Mutating a nanobody against a bacterial nucleotidyl transferase domain

The surface covered by the nanobody consisted of a helix, the loop that follows it, and the edge of a second helix. It offered exposed isoleucine and leucine side chains with charged residues around them, and two tyrosines along the loop. It belonged to a polymerase nucleotidyl transferase domain-containing protein from the Terrabacteria group, and the sequence used may represent just one domain. All structures and binding outcomes here were computational predictions, not measurements, and only experiments could confirm them.

Target sequence: MIKGITDKEYKIIKDILKNYDAKFFAYGSRVKGDFSELSDLDILVKSEKNIIPELKILFDTSYLPYVVNFTNYNSIDKNFYNLIKNDLIEI

Starting nanobody (VHH, 116 residues): QVQLQESGGGLVQAGGSLRLSCVASGRTLSGMTNVWFRQAPGKERKFVAAIRDDLIVYAESVKGRFTISRDNAKNTVHLQMNSLKPEDTAVYYCHSKVKLEPEDYWGKGTQVTVSS

This is the structural model for those sequences.
């Protein structure tokens, strides 16, 4: 369960992500650990195309009240991935 | 209060070019994220291109054919569209926002129609 995401905010997130042939996973404080309402939302992106710059623009120009960060699965640090792999929540 | 007005749309044959402009009033576009979206009939609005300071991003479908730019002196964002294809036919919308600010701004759109 991704903490502190309203139904309206979740719809915004899904409406953006549905347009990409990719898989998306939440991690970080909203999944595991201490979160606040202003905590960033961390998203791991599994995609064959480099869609992160476009996603960052779309999320930064959305109505979401927090920063959304993206991590590319294809270039993620191996040690970092091992820390989060069992806590991922598919969006 | 920011107001955005698009212009430069029209009918063009495939392979042709159009230059869209989005003129802002009420606030400078510098420091904002300025985005072009497009919406074909019966489809959802899609990202085309964005500019924020030094950052420029294009949708894959327009990369190499479209160029976004901003003229700060005229408070205007442009979209140069070259090598136009029938699938580029849509209403093109200008959008401006500062991250985490509650307000965003939309133009009313300009129609681009590309005939084969």
């Amino acid at each position: 369960m991704i903490k502190g995401i309203t139904d309206k905010e979740y719809k915004i997130i899904k409406d953006i992500l549905k347009n990409y042939d990719a898989k998306f996973f939440a991690y970080g404080s909203r999944v595991k650990g201490d979160f606040s309402e202003l905590s960033d939302l961390d998203i791991l992106v599994k995609s064959e195309k480099n869609i992160i710059p476009e996603l960052k623009i779309l999320f930064d120009t959305s109505y979401l009240p927090y920063v959304v960060n993206f991590t590319n699965y294809n270039s993620i640090d191996k040690n970092f991935y091992n820390l989060i792999k069992n806590d991922l929540i598919e969006i | 209060q920011v107001q955005l007005q698009e212009s430069g749309g029209g009918l063009v044959q495939a392979g042709g070019s159009l230059r869209l402009s989005c003129v802002a009033s009420g606030r400078t576009l510098s420091g904002m994220t300025n985005v072009w979206f497009r919406q074909a009939p019966g489809k959802e609005r899609k990202f085309v291109a964005a500019i924020r300071d030094d950052l420029i991003v294009y949708a894959e479908s327009v990369k190499g054919r479209f160029t976004i730019s901003r003229d700060n002196a005229k408070n205007t964002v442009h979209l140069q569209m070259n090598s136009l294809k029938p699938e580029d036919t849509a209403v093109y919308y200008c959008h401006s926002k500062v991250k985490l600010e509650p307000e965003d701004y939309w133009g009313k759109g300009t129609q681009v129609t590309v005939s084969s």

Residues were numbered sequentially along each chain, without an antibody numbering scheme. In the computed starting complex, the binder's Thr33 in CDR1, Ala50 and Val57 in CDR2, and framework residues Phe37 and Phe47 covered the target helix from Pro53 to Thr61. The binder's Arg52 paired with target Asp60, and CDR3 reached from the end of that helix to target Tyr63 and Tyr66. Framework residues Glu44 and Lys46 met the target's Lys18 and Asn19. Each mutant was made from the working design, meaning the best design so far, and compared with it.

The first mutant, K99Q in CDR3, scored above the starting design. The binder's Lys99 had rested against target Asp60, but it also brought a positive charge close to target Lys56. Glutamine kept the contact with Asp60 and added a hydrogen bond to it. A neutral amide probably suited this spot because it could engage the acid without repelling the nearby lysine. K99Q was carried into the working design.

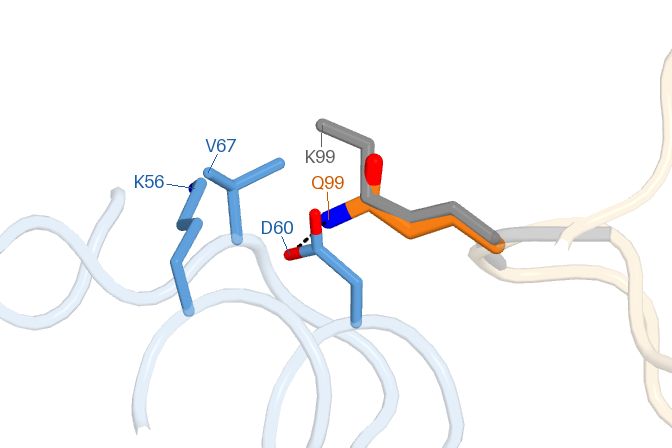
Close-up of K99Q, with the old side chain in gray, the new one in orange, and target Lys56, Asp60 and Val67 in blue. Each close-up shows one of several predicted models, with close polar atoms joined by dashes; the text follows the consensus of the predictions, so the two can differ.

Q99N and L100D, made together in CDR3, gave a large predicted loss. The binder's Gln99 had hydrogen-bonded to target Asp60, while Leu100 had lain against target Pro65 and Tyr66. The mutant could not be placed reliably on the target, so its contacts were unknown. Asparagine may have been too short to keep the hydrogen bond, and aspartate would have set a charge against two largely nonpolar rings, but the two effects could not be separated.

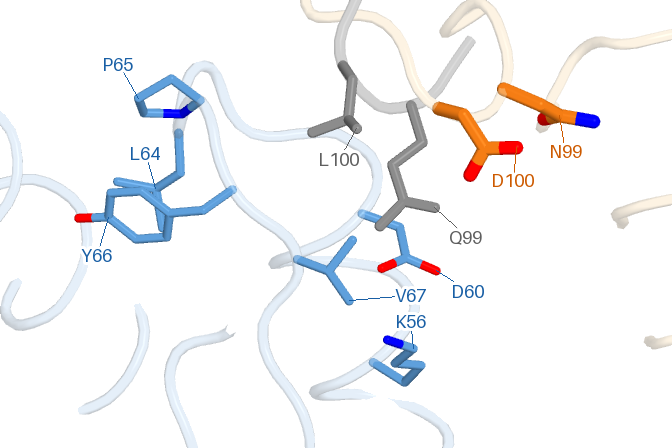
Q99N and L100D laid onto the earlier design's pose, with target Lys56, Asp60 and Leu64 through Val67.

R52Q in CDR2 scored below the working design. The binder's Arg52 had formed a salt bridge with target Asp60, which a neutral glutamine cannot reproduce. No dependable bound structure emerged for the mutant. In this sequence, it seemed, nothing made up for the lost charge pair, and arginine was retained.

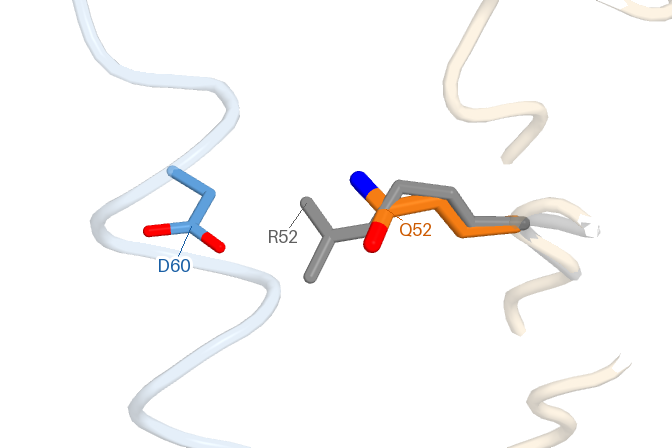
R52Q superimposed on the earlier design's pose, beside target Asp60.

The calculation strongly disfavored L100M. Leucine at this CDR3 position had touched Pro65 and Tyr66 in the target loop, whereas the placement of the methionine mutant was uncertain. Methionine is also hydrophobic, but it is unbranched and more flexible, which suggested that the loop called for a particular shape as well as a nonpolar side chain.

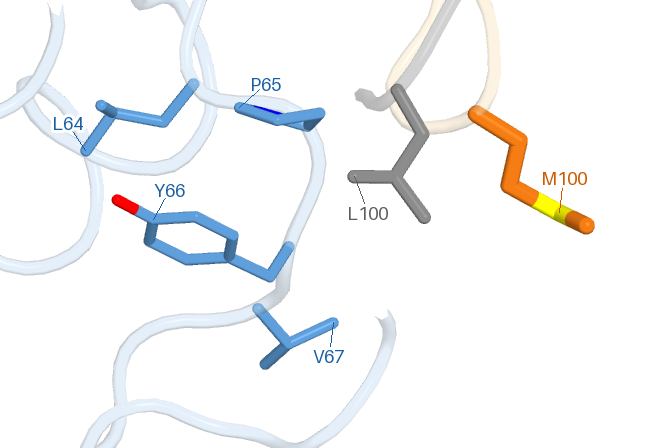
L100M overlaid on the earlier design's pose, with target Leu64, Pro65, Tyr66 and Val67.

A50V in CDR2 scored far below the working design. The methyl group of the binder's Ala50 had sat against Ile57 on the target helix. Valine adds two methyl groups close to the backbone, and these may have held the nanobody away from the helix, although the model of the mutant was too uncertain to show a clash.

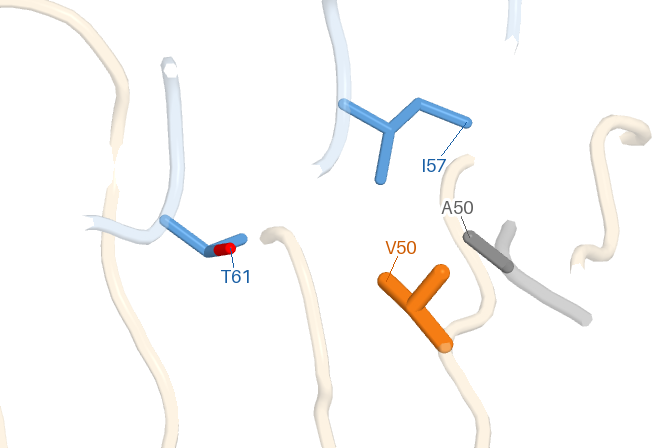
A50V with target Ile57 and Thr61.

A50W, at the same binder position, also brought a large predicted loss. Tryptophan offered much more nonpolar surface to target Ile57 than alanine had, yet the calculation found no convincing way to seat the mutant. Taken with the valine result, this pointed to a tight space with little room beyond a methyl group. Ala50 stayed.

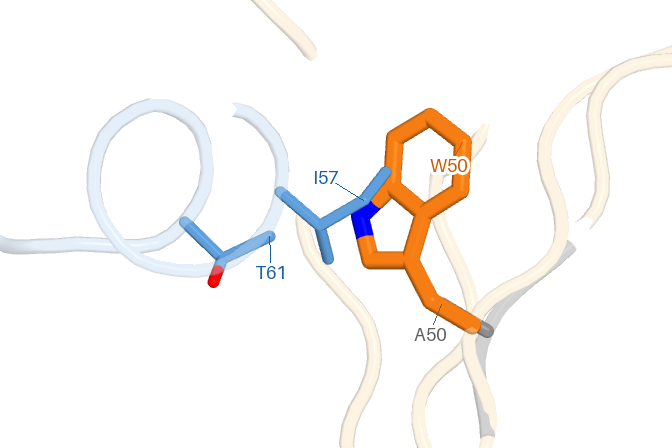
A50W placed on the earlier design's pose, with target Ile57 and Thr61.

K97R in CDR3 was strongly disfavored by the calculation. The binder's Lys97 had leaned on target Thr61 and Ser62, where the helix gives way to the loop, without forming a salt bridge. Arginine preserved the charge but yielded no trustworthy complex. Its broad guanidinium group may have fitted less well than the slender lysine chain.

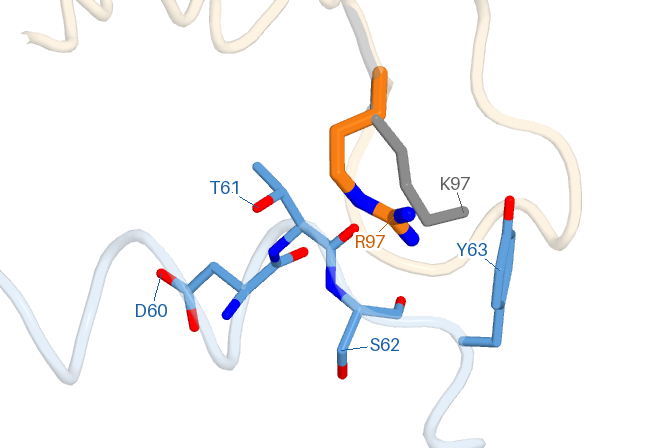
K97R laid onto the earlier design's pose, with target Asp60, Thr61, Ser62 and Tyr63.

With L100R, the nanobody scored far below the working design. The mutation replaced the leucine that had rested on target Pro65 and Tyr66 with a long, charged side chain, and no new contacts could be assigned with confidence. Arginine is flexible and costly to remove from water, and either property could have counted against it on this patch.

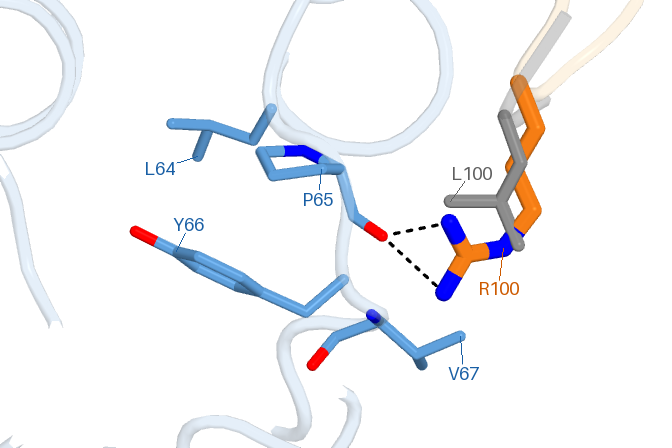
L100R with the target loop from Leu64 to Val67.

Combining T33H in CDR1 with K97N in CDR3 produced a large predicted loss. The binder's Thr33 had touched target Ile57 and Thr61, and Lys97 had touched target Thr61 and Ser62, so both mutations bore on the end of the helix. The mutant's position remained unresolved. Histidine may have crowded the helix, or asparagine may have fallen short of it, and neither mutation was tested alone.

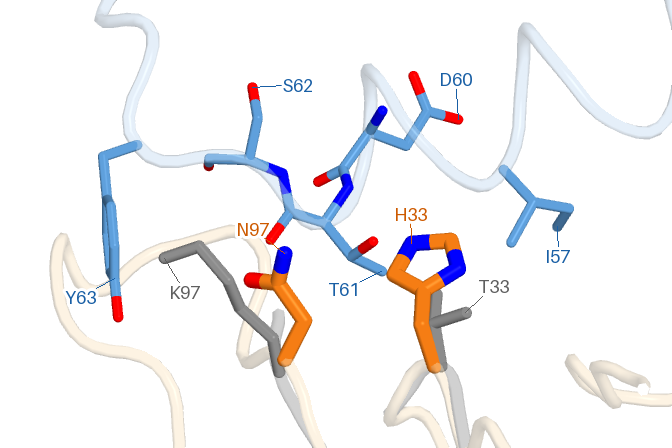
T33H and K97N overlaid on the earlier design's pose, with target Ile57 and Asp60 through Tyr63.

L100F gave a predicted gain. Phenylalanine contacted the same target residues as leucine had, Pro65 and Tyr66, so the gain did not appear to come from a new partner. A flat, rigid aromatic ring often fits well against proline and tyrosine, and a closer match of this kind would also be consistent with the losses for flexible methionine and charged arginine. The working design now carried K99Q and L100F.

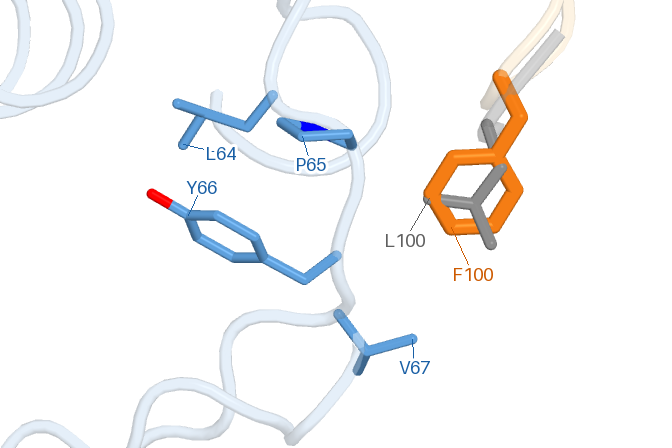
L100F with target Leu64, Pro65, Tyr66 and Val67.

R52Q, made this time in the design containing Phe100, scored far below the working design. The mutation again removed the binder's salt bridge to target Asp60, and again the complex could not be modelled with confidence. The phenylalanine in CDR3 evidently did not compensate for this change in CDR2.

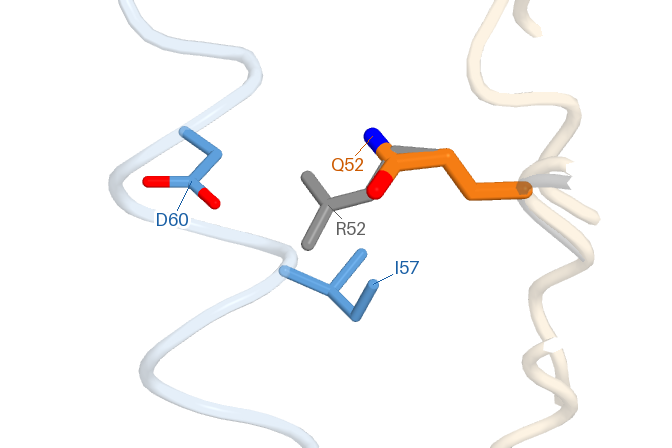
R52Q superimposed on the earlier design's pose, with target Ile57 and Asp60.

Pairing T28S with R52Q led to a large predicted loss. The binder's Thr28, in CDR1, had made no lasting contact with the target, while Arg52 had paired with target Asp60. The double mutant had no reliable bound arrangement. Because R52Q alone had fared similarly, it was enough to account for the loss, and serine at position 28 gave no sign of offsetting it.

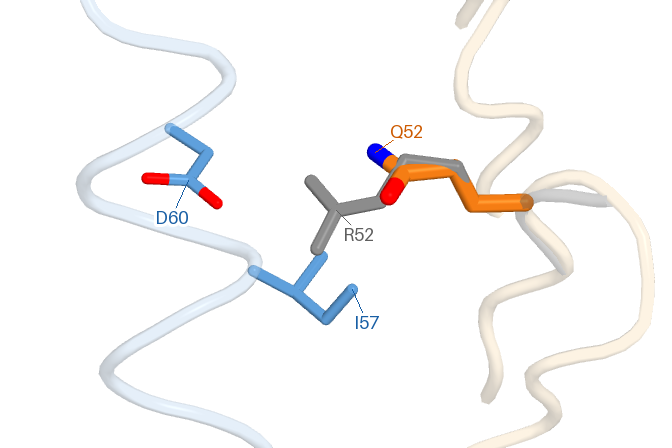
The R52Q mutation of the double mutant laid onto the earlier design's pose, with target Ile57 and Asp60.

P102K in CDR3 was heavily disfavored by the calculation. The binder's Pro102 had only grazed target Tyr63, and the mutant could not be positioned with any certainty, so contacts did little to explain the result. Proline restricts the backbone, and it may have helped hold CDR3 in a shape that presented Gln99 and Phe100 to the target.

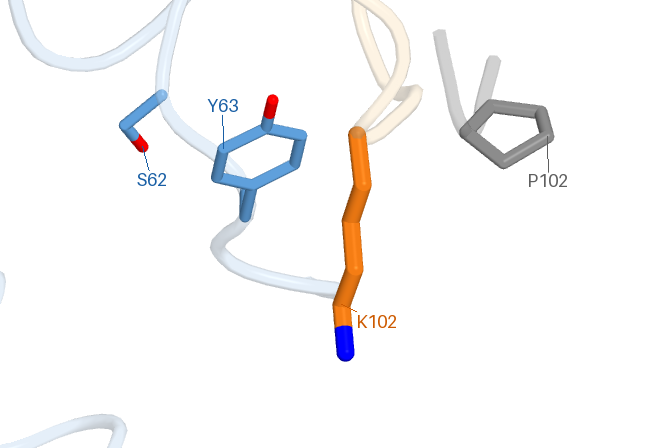
P102K placed on the earlier design's pose, with target Ser62 and Tyr63.

V57L in CDR2 came out as a large predicted loss. The binder's Val57 had nestled against Pro53, Glu54 and Ile57 of the target helix, but with leucine there was no well-defined complex. Leucine is one carbon larger and branches farther from the backbone. As at binder position 50, extra bulk seemed hard to accommodate against this helix.

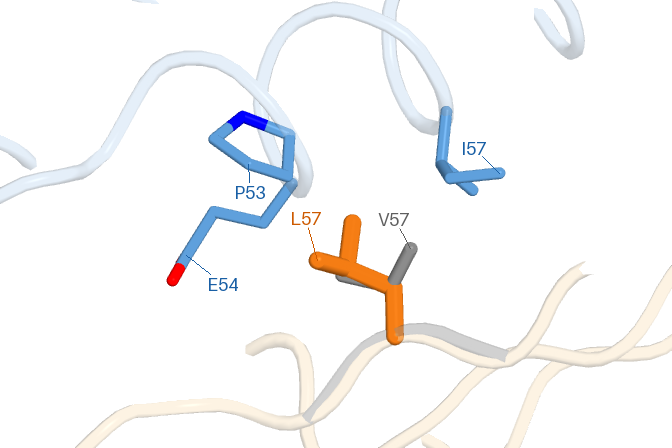
The binder's V57L overlaid on the earlier design's pose, with target Pro53, Glu54 and Ile57.

H95L, at the base of CDR3, scored far below the working design. In that design the binder's His95 made only marginal contact with target Thr61, too little to explain so large an effect, and the leucine mutant gave no usable structure. The histidine may have supported the nanobody's own loop conformation.

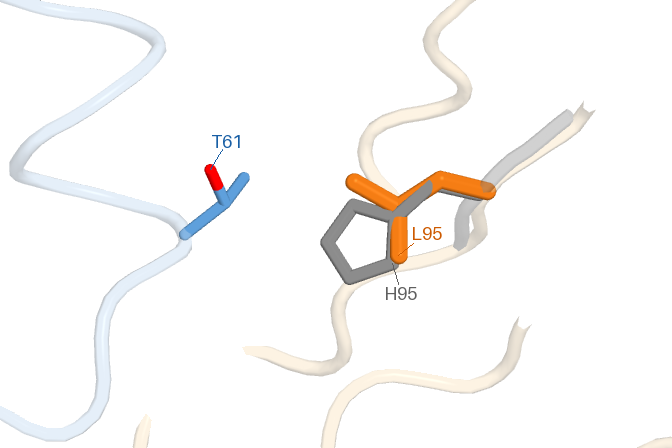
H95L superimposed on the earlier design's pose, beside target Thr61.

Q99P was strongly disfavored by the calculation. The binder's Gln99 had lain against target Asp60 and hydrogen-bonded to it, whereas proline scarcely reached it, and the nanobody shifted on the target. The binder's Arg52 gained a contact with target Ile57, and its Leu55 gained contacts with target Pro53 and Ile57. In exchange, binder Thr33, Phe37 and Phe47 lost their contacts with target Ile57, Leu58 and Glu54, respectively. Proline cannot donate a hydrogen bond and may also have bent CDR3, which could explain why the disturbance spread as far as the framework contacts. Gln99 was kept.

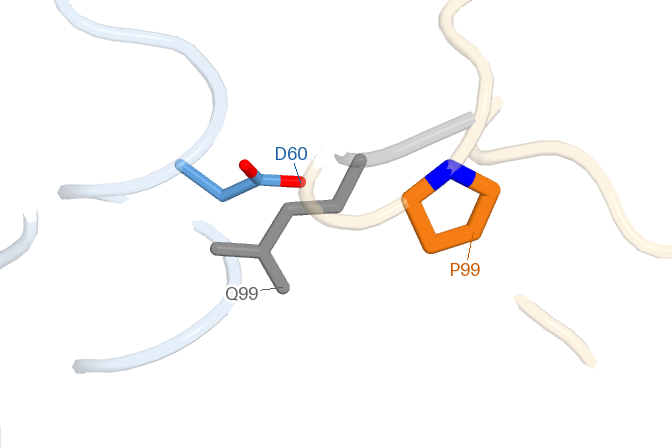
Q99P with target Asp60, the old binder laid onto the new pose.

R52Q together with L55E, both in CDR2, scored above the working design. In place of the arginine's salt bridge, the binder's Gln52 formed a hydrogen bond to target Asp60 and settled against target Ile57. The binder's Leu55 had only brushed that isoleucine, and Glu55 made no persistent target contact. Elsewhere, binder Asp104 lost its close packing against target Tyr63 but kept a hydrogen bond to it.

Since R52Q alone had been a large predicted loss in the same working design, L55E made the difference when glutamine occupied position 52. The contacts did not show why. A glutamate facing the solvent may have let CDR2 adopt a shape that suited Gln52, but L55E was never tried alone, so its value alongside arginine remained unknown. Both mutations were carried forward.

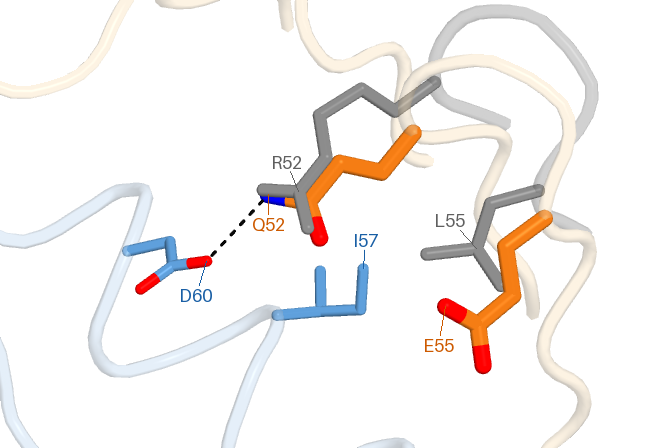
R52Q and L55E with target Ile57 and Asp60.

This mutant was the best design overall. It carried R52Q, L55E, K99Q and L100F, scored far above the starting nanobody, and had a confidently predicted interface.

Final sequence: QVQLQESGGGLVQAGGSLRLSCVASGRTLSGMTNVWFRQAPGKERKFVAAIQDDEIVYAESVKGRFTISRDNAKNTVHLQMNSLKPEDTAVYYCHSKVQFEPEDYWGKGTQVTVSS

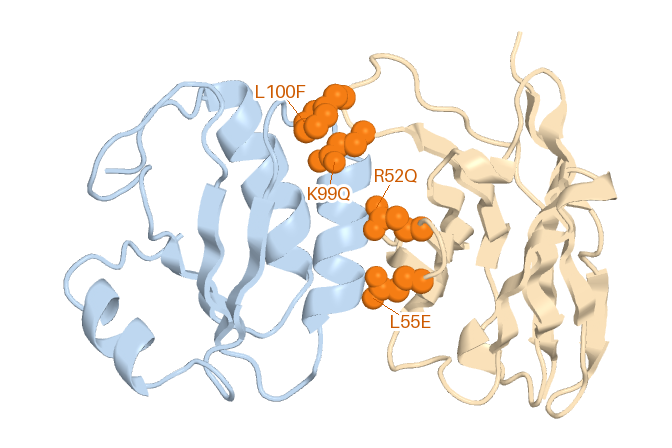
The whole final complex, with the target in pale blue, the binder in pale orange, and the side chains that differ from the start as orange spheres.

Taken together, the predictions favored a binder that met the target helix with compact side chains and two framework aromatics. The binder's Thr33, Ala50 and Val57 gathered around target Ile57, while Phe37 and Phe47 covered target Leu58. Binder Glu44 formed a salt bridge with target Lys18, and Asp104 a hydrogen bond with target Tyr63, although neither these two nor the framework phenylalanines were tested by mutation. At target Asp60, the favored arrangement was a pair of neutral hydrogen-bond donors: Gln99, which avoided placing a positive charge near target Lys56, and Gln52, which was favored only in the company of Glu55. On the target loop, the calculation preferred phenylalanine at binder position 100, where it touched target Pro65, Tyr66 and Val67 in the final model, and lysine at position 97, against target Thr61 and Tyr63.

The changes to avoid, according to the same predictions, were larger side chains at binder positions 50 and 57, flexible or charged ones at 100, arginine at 97, proline at 99, and glutamine at 52 without the accompanying glutamate. They also favored keeping the binder's His95 and Pro102, since the one replacement tried at each brought a large predicted loss even though both residues hardly touched the target.